# Reshaping a minibinder against ribosomal protein uL29

The target is uL29, a protein of the large ribosomal subunit, here from the Patescibacteria group. The site is a helical surface where lysines and arginines surround a nonpolar patch.

Target sequence: MDIKEIVKLDIDKLNEKLTELRNKARELRFSIANNQLKNVRELRVVKKDIAKILMILNQQRISRKKIEQKVAPVQKADNK

The starting minibinder, 68 residues long: DKEKEFKKAEKKGKLIFKLAMKKQEDEESKELVRGFYENFLETVEDAKKDGSIEEVFNYIKDFVEVFN

This is the structural model for those sequences.
Amino acid sequence: MDIKEIVKLDIDKLNEKLTELRNKARELRFSIANNQLKNVRELRVVKKDIAKILMILNQQRISRKKIEQKVAPVQKADNK
Amino acid sequence: DKEKEFKKAEKKGKLIFKLAMKKQEDEESKELVRGFYENFLETVEDAKKDGSIEEVFNYIKDFVEVFN
Repeated sequence: MDIKEIVKLDIDKLNEKLTELRNKARELRFSIANNQLKNVRELRVVKKDIAKILMILNQQRISRKKIEQKVAPVQKADNK
Repeated sequence: DKEKEFKKAEKKGKLIFKLAMKKQEDEESKELVRGFYENFLETVEDAKKDGSIEEVFNYIKDFVEVFN
């Protein structure tokens, strides 16, 4: 996935995609451990997509802190 | 003491960045590592403002997981 496409997704969809990709990476690591070497390239692609999502999620977290400091503190806790 | 903890975290992140750079085979992957590190530096500076070192260590864990 391209970073430009990932920045268009909202936080809920980013977290969903992250969970899916982490599960896929776990499956691929298991397959590679069982000598299914053709999955090595696929694992690299999945890791790159995970990195992109994590970068965007962290940027959004920092941006939200800046907004909260300028406008008003958010008083509710996120329990999820 | 908090300043010392942040200094340790910055050092660890820098070392991990250099190691991750050496492992990357293509330019796209190297650009991802650089972007992740720039985000890390921003995360550290943001965490220094409110003293939340935990966010920095969580970021380091993600860094290692993704680029290892």

All structures and binding effects here are model predictions, and experiments might show otherwise. Each variant is compared with the parent, the best design so far, and every swap is in the binder.

## D62L+V66I+F67L

Is D62L+V66I+F67L better, worse or a tie? Worse, by prediction. In the parent's third helix, Asp62 forms a salt bridge with target Arg22, while Val66 and Phe67 rest on target Ala51. Leucine cannot keep that bridge, and the other swaps reshape the packing. The variant finds no reliable placement, so its own contacts are unknown.

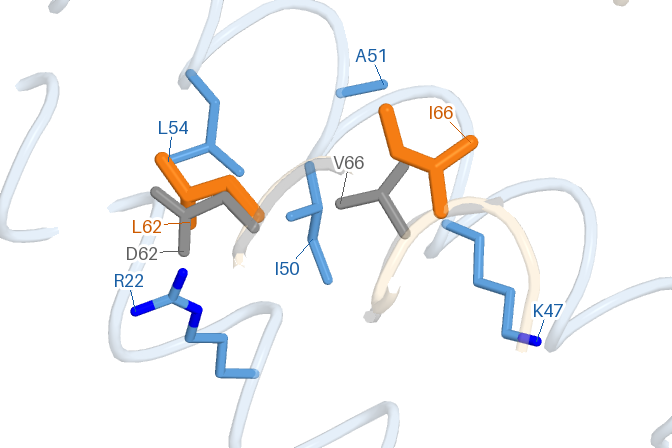
V66I and D62L overlaid on the parent's pose near target Arg22, Ala51 and Leu54, with old side chains gray, new ones orange and target residues blue. Here and below, any dashes link polar atoms that lie close in one sampled model; the description keeps to bonds found in a majority of the models.

## E25Q+F36L+F67Y

Is binding lost with E25Q+F36L+F67Y? Yes, predicted binding declines, and the pose becomes uncertain. The binder's Phe36, on helix 2, covers target Ala51, Leu54 and Met55, a patch that leucine may fill less fully. F67Y adds a hydroxyl to a nonpolar contact, while E25Q neutralizes a loop residue that only grazes target Arg44.

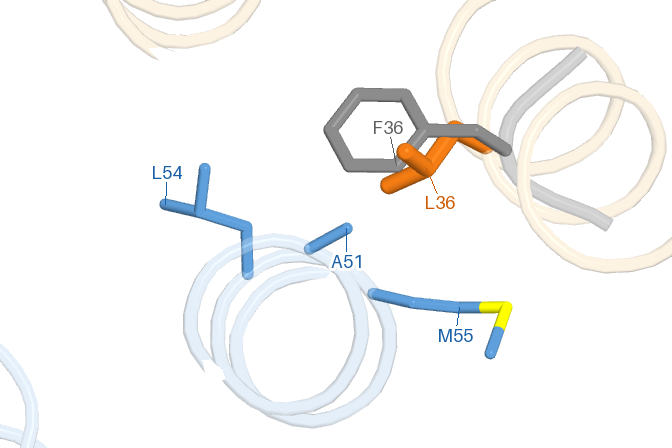
F36L beside target Ala51, Leu54 and Met55.

## D26N+F36Q+E65D

Does D26N+F36Q+E65D leave binding unchanged? No, computed binding goes down, with no dependable docking. The binder's loop residue Asp26 loses the charge that pairs with target Lys48, and its Glu65 is shortened where it reaches target Arg22. Glutamine at 36 is also probably a poor cover for nonpolar side chains.

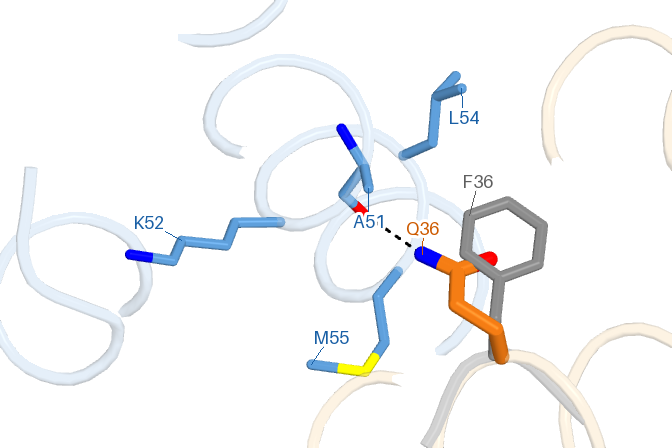
F36Q near target Ala51, Lys52, Leu54 and Met55.

## E28F+E55N+E65Q

Can we order E28F+E55N+E65Q without worrying about losing binding? No, binding is expected to drop. The three binder glutamates pair with target Lys48 and Lys52, Lys65, and Arg22, respectively. Removing so much complementary charge may be why the model cannot settle on a pose.

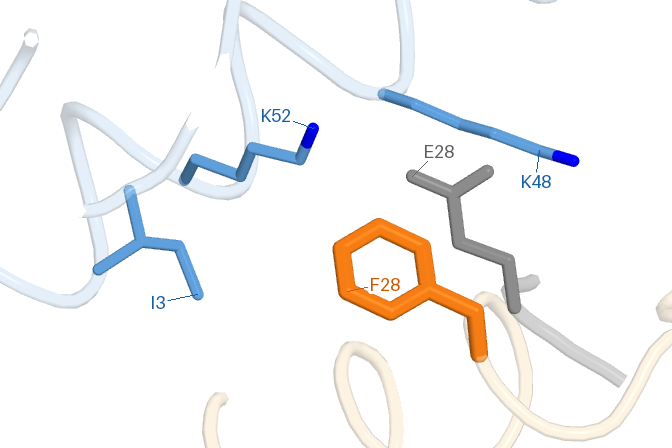
E28F near target Ile3, Lys48 and Lys52.

## E25P+E28G+S29T

Would E25P+E28G+S29T bind more weakly than the parent, or more strongly? More weakly, the model predicts, and its position is unresolved. The binder's Glu28 and Ser29 both engage target Lys48 from the start of helix 2. Glycine removes the acid, and together with threonine and a loop proline it may unsettle this turn of backbone.

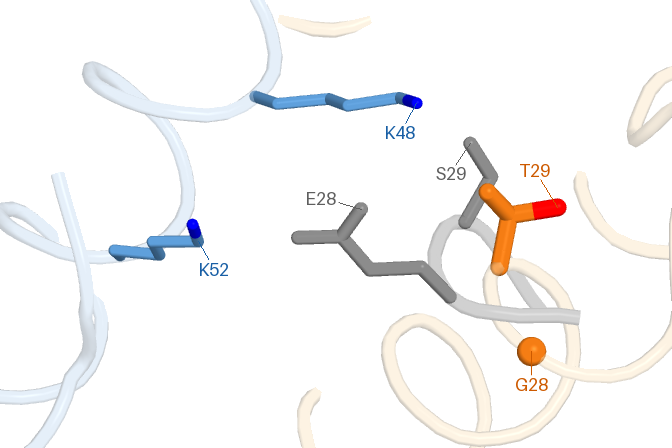
S29T and E28G overlaid on the parent's pose by target Lys48 and Lys52.

## K22E+T43V+D62L

If we made K22E+T43V+D62L, would binding suffer? Yes, in the model, which offers no trustworthy complex. Valine lacks the hydroxyl that binder Thr43 uses to hydrogen-bond with target Asn58, and leucine at 62 has no polar group at all. The binder's Lys22, on helix 1, has no lasting target contact to lose.

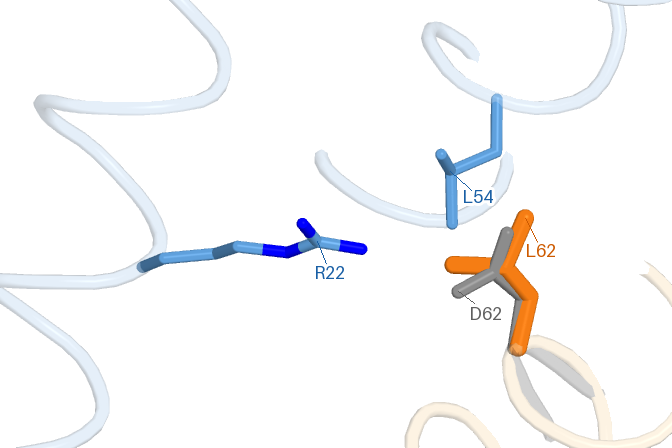
D62L overlaid on the parent's pose by target Arg22 and Leu54.

## L32M+F36K+V66Q

Does L32M+F36K+V66Q win, lose or tie? It loses in the prediction, without a clear pose. The binder's Leu32 lies against target Lys48 and Lys52, and methionine is a mild replacement. The likelier trouble is a charge at 36 and an amide at 66, both facing target Ala51.

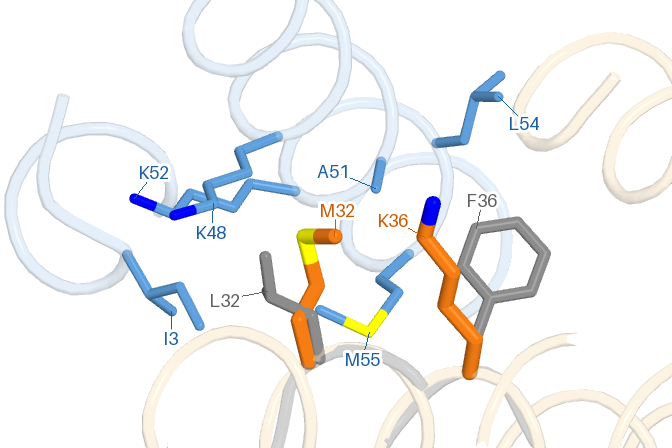
F36K and L32M overlaid on the parent's pose near target Lys48, Ala51, Lys52 and Met55.

## G35F+F36L+D62E

Does G35F+F36L+D62E cost binding? Yes, computed binding falls and the placement is doubtful. The binder's Gly35 only brushes target Met55, so the variant puts a ring at the margin while removing the one over the nonpolar patch, possibly a poor trade. D62E keeps the charge that meets target Arg22 but lengthens its reach.

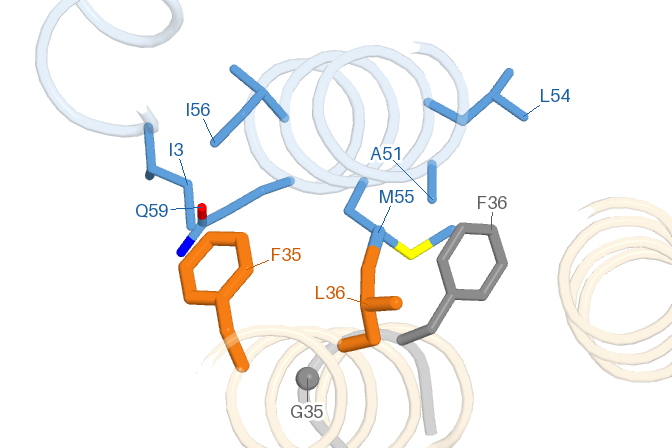
F36L and G35F near target Ala51, Leu54, Met55 and Gln59.

## L32N+N39K+N68V

Does binding stay the same with L32N+N39K+N68V? No, it is predicted to fall, with no firm binding mode. Asparagine at 32 offers less nonpolar surface. Lysine replaces binder Asn39, which hydrogen-bonds to the backbone of target Met55, and may be unwelcome on so positive a site. The binder's terminal Asn68 holds target Lys47 through its backbone, which valine could also do.

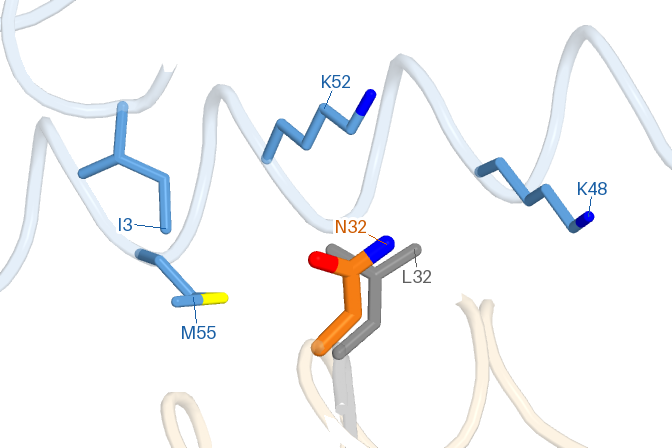
L32N near target Ile3, Lys48, Lys52 and Met55.

## D26L+L32M+F36S

Is D26L+L32M+F36S safe to order? No, expect weaker binding; the model cannot dock it convincingly. Leucine at 26 cannot pair with target Lys48, and serine at 36 is probably too small and polar to cover target Leu54 and Met55. Either loss could mask whatever methionine does at 32.

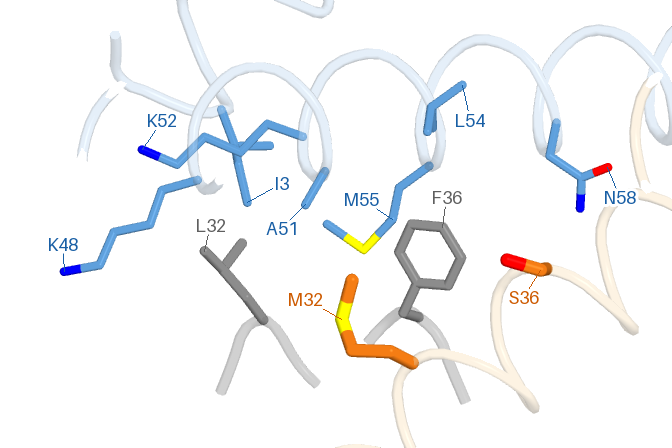
L32M and F36S overlaid on the parent's pose near target Lys48, Ala51, Leu54 and Met55.

## L32D+D50E+E65M

Would L32D+D50E+E65M bind more weakly or more strongly? More weakly, by prediction, with its orientation left in doubt. Aspartate at 32 might seem to suit the target's lysines, but leucine probably serves by packing along their hydrocarbon stems. Methionine at 65 gives up the bridge to target Arg22, while D50E keeps an acid for target Lys65.

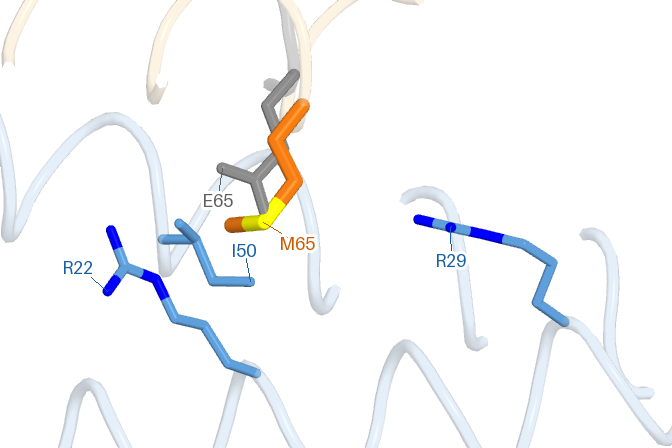
E65M near target Arg22, Arg29 and Ile50.

## E28D+F36I+E65Y

Would binding suffer with E28D+F36I+E65Y? Yes, modelled binding suffers, and no credible pose emerges. Aspartate at 28 has less reach toward target Lys48 and Lys52, and tyrosine at 65 has no charge for target Arg22. Isoleucine keeps 36 nonpolar, but its branched shape may not replace a flat ring.

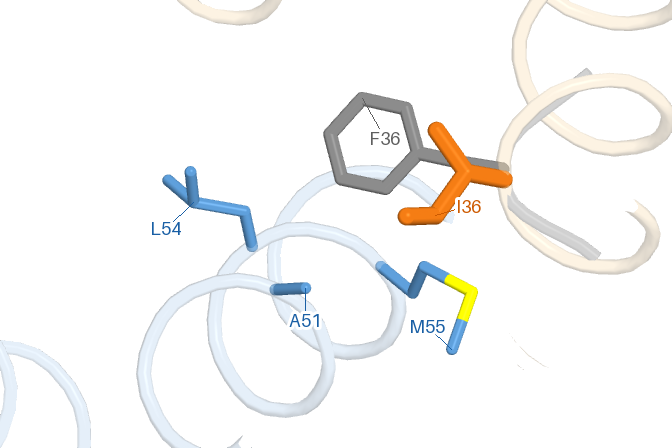
F36I overlaid on the parent's pose by target Ala51, Leu54 and Met55.

## L32Y+E42F+V66I

Is L32Y+E42F+V66I better, worse or level? Worse, as computed, and not reliably placed. Binder positions 32 and 66 already touch the target, so larger side chains may crowd them. E42F puts a ring where the binder's glutamate only skims target Ile62, with no evident benefit in this combination.

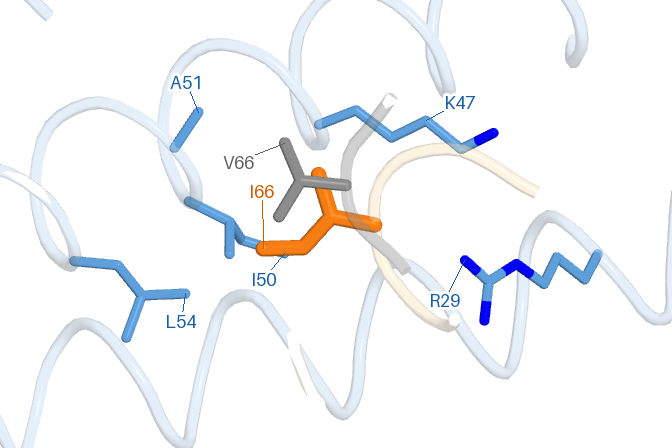
V66I near target Lys47, Ile50, Ala51 and Leu54.

## E28S+N39A+Y59R

Is binding lost with E28S+N39A+Y59R? No, it is predicted to be roughly preserved. The binder's Ser28 loses steady contact with the target's lysines, and Ala39 trades the contacts with target Met55 and Gln59 for a backbone hydrogen bond to target Asn58. Binder Arg59 leans on Asn58 as tyrosine did, but sits near the like-charged target Arg61.

The bridge from binder Glu55 to target Lys65 also goes. These contacts do not explain the tie, though they suggest some salt bridges are dispensable. The starting design remains the parent.

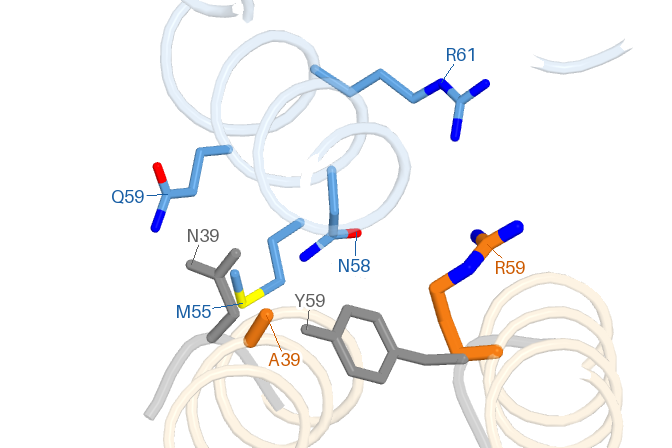
N39A and Y59R near target Met55, Asn58, Gln59 and Arg61.

## D26Y+L32Y+E55Q

Does D26Y+L32Y+E55Q leave binding as it was? No, predicted binding goes down, and the arrangement is uncertain. The binder loses acids facing target Lys48 and Lys65 at opposite ends of the site. Tyrosine at 32 may again fit poorly where leucine lay.

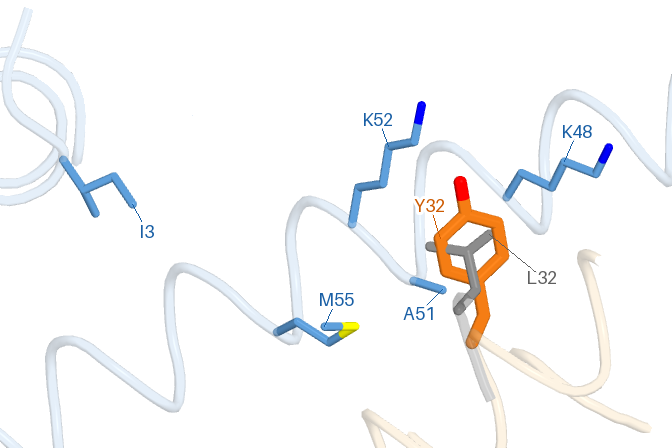
L32Y near target Lys48, Ala51, Lys52 and Met55.

## D26E+L32G+D50Y

Can we order D26E+L32G+D50Y with an easy mind? No, binding is expected to weaken, with no well-defined complex. Position 26 stays acidic, but tyrosine at 50 cannot form the salt bridge with target Lys65. Glycine at 32 strips away the packing on target Lys48 and Lys52 and may loosen helix 2.

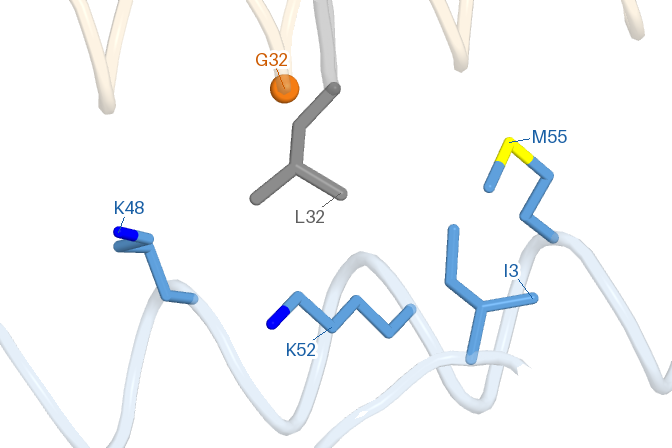
L32G near target Ile3, Lys48, Lys52 and Met55.

## L32M+N39L+E65L

Would L32M+N39L+E65L be a weaker binder or a stronger one? Weaker, according to the model, which cannot place it securely. Position 32 stays nonpolar, while the leucines remove an amide that meets the backbone of target Met55 and an acid that meets target Arg22. Added nonpolar surface apparently fails to compensate.

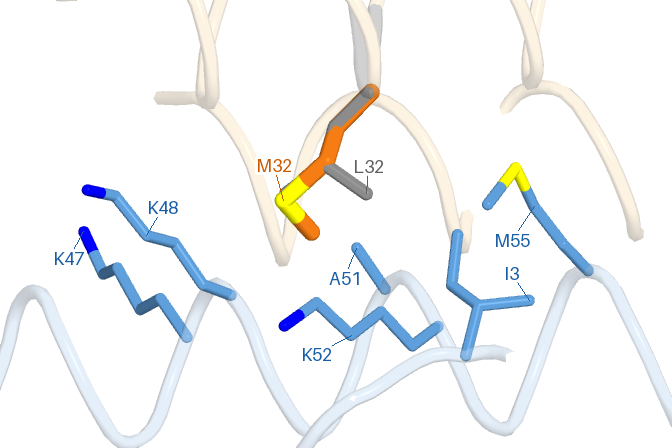
L32M overlaid on the parent's pose near target Lys48, Ala51, Lys52 and Met55.

## G35Q+Y59V+N68Q

If we made G35Q+Y59V+N68Q, would binding suffer? No, predicted binding improves greatly. The binder's Gln35 now lies against target Met55, which glycine hardly reached, and glutamine also suits a helix better. Binder Val59 makes only slight contact with target Asn58, where tyrosine packed, and Gln68 keeps the backbone hydrogen bond to target Lys47.

Nearby, binder Asn39 gives up its bond to the Met55 backbone and its contact with target Gln59, and hydrogen-bonds to Asn58 instead. Binder Glu42 settles against target Ile62. Better seating of helix 2 is a plausible explanation, but no swap can be credited alone. All three carry forward in the new parent.

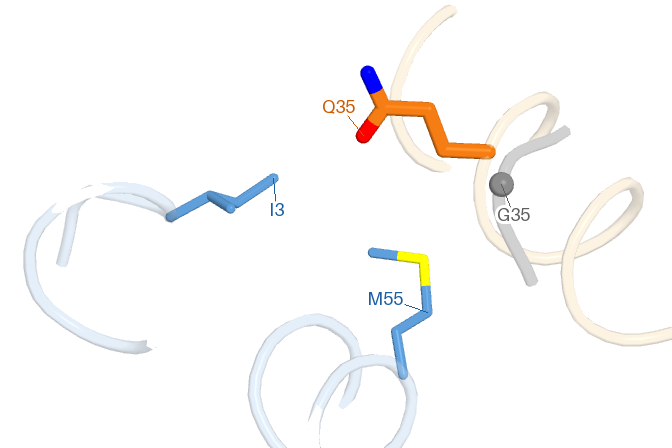
G35Q beside target Ile3 and Met55.

## D1S+D50E+D62Q

Is D1S+D50E+D62Q better, worse or a tie? Better, by prediction. The binder's Gln62 gives up the bridge to target Arg22 but stays against target Leu54 and hydrogen-bonds to target Asn58. Binder Glu50 keeps the bridge to target Lys65 and now packs along it too. Position 1 has no steady contact before or after.

Binder Asn39 and Thr43 lose their hydrogen bonds to Asn58, and Asn39 its packing on target Met55. Relative to this parent, binder Asp26 gains a salt bridge to target Lys48, and Glu28 to Lys48 and Lys52. D50E also appeared in a losing variant, so its own contribution is unclear. All three swaps are kept.

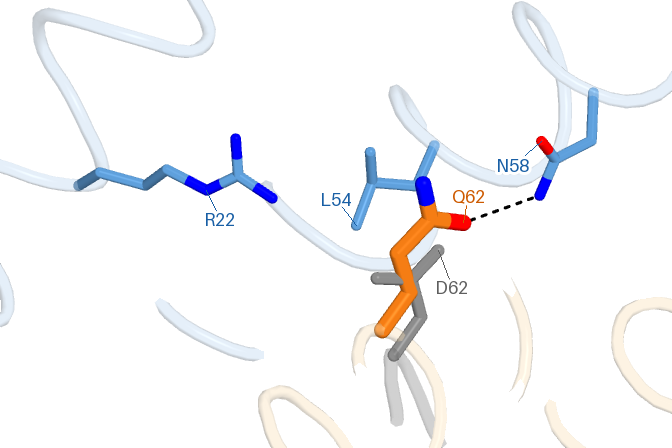
D62Q near target Arg22, Leu54 and Asn58.

## What this target wants from a binder

The best design overall carries D1S+G35Q+D50E+Y59V+D62Q+N68Q. It has a confidently modelled interface and is predicted to bind far better than the start.

Final sequence: SKEKEFKKAEKKGKLIFKLAMKKQEDEESKELVRQFYENFLETVEDAKKEGSIEEVFNVIKQFVEVFQ

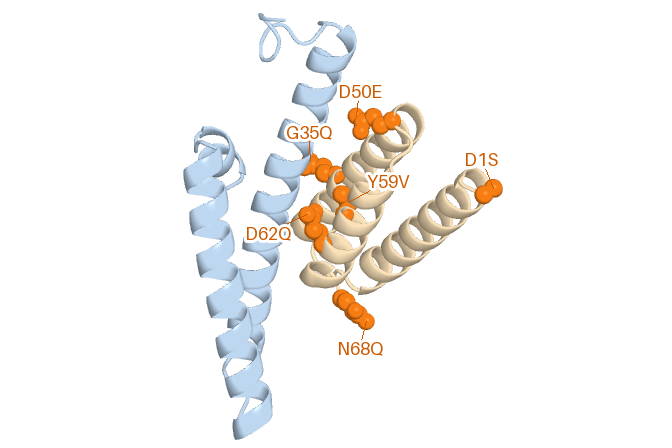
The final complex, with the target pale blue, the binder pale orange and side chains that differ from the start as orange spheres.

The predictions favor a nonpolar center. The binder's Phe36 covers target Ala51, Leu54 and Met55, its Leu32 fits among Lys48, Ala51, Lys52 and Met55, and its Val66 and Phe67 close over Ala51.

Around that center they favor acids facing positive charges: binder Asp26 and Glu28 at target Lys48, with Glu28 also reaching Lys52, binder Glu65 at Arg22, Glu50 at Lys65 and Glu55 at Arg61. Neutral polar side chains fill the gaps, with binder Gln35 on target Met55, Gln62 at Asn58, Asn39 at the Met55 backbone and Thr43 at Arg61. Binder position 59 does not appear to need a ring, and 68 holds target Lys47 through its backbone.

The predictions argue against replacing binder Leu32, Phe36 or Glu65, since every variant that does so fares worse, and against removing several acids at once. Because swaps always come in threes, these are patterns across variants, and no single position is tested alone.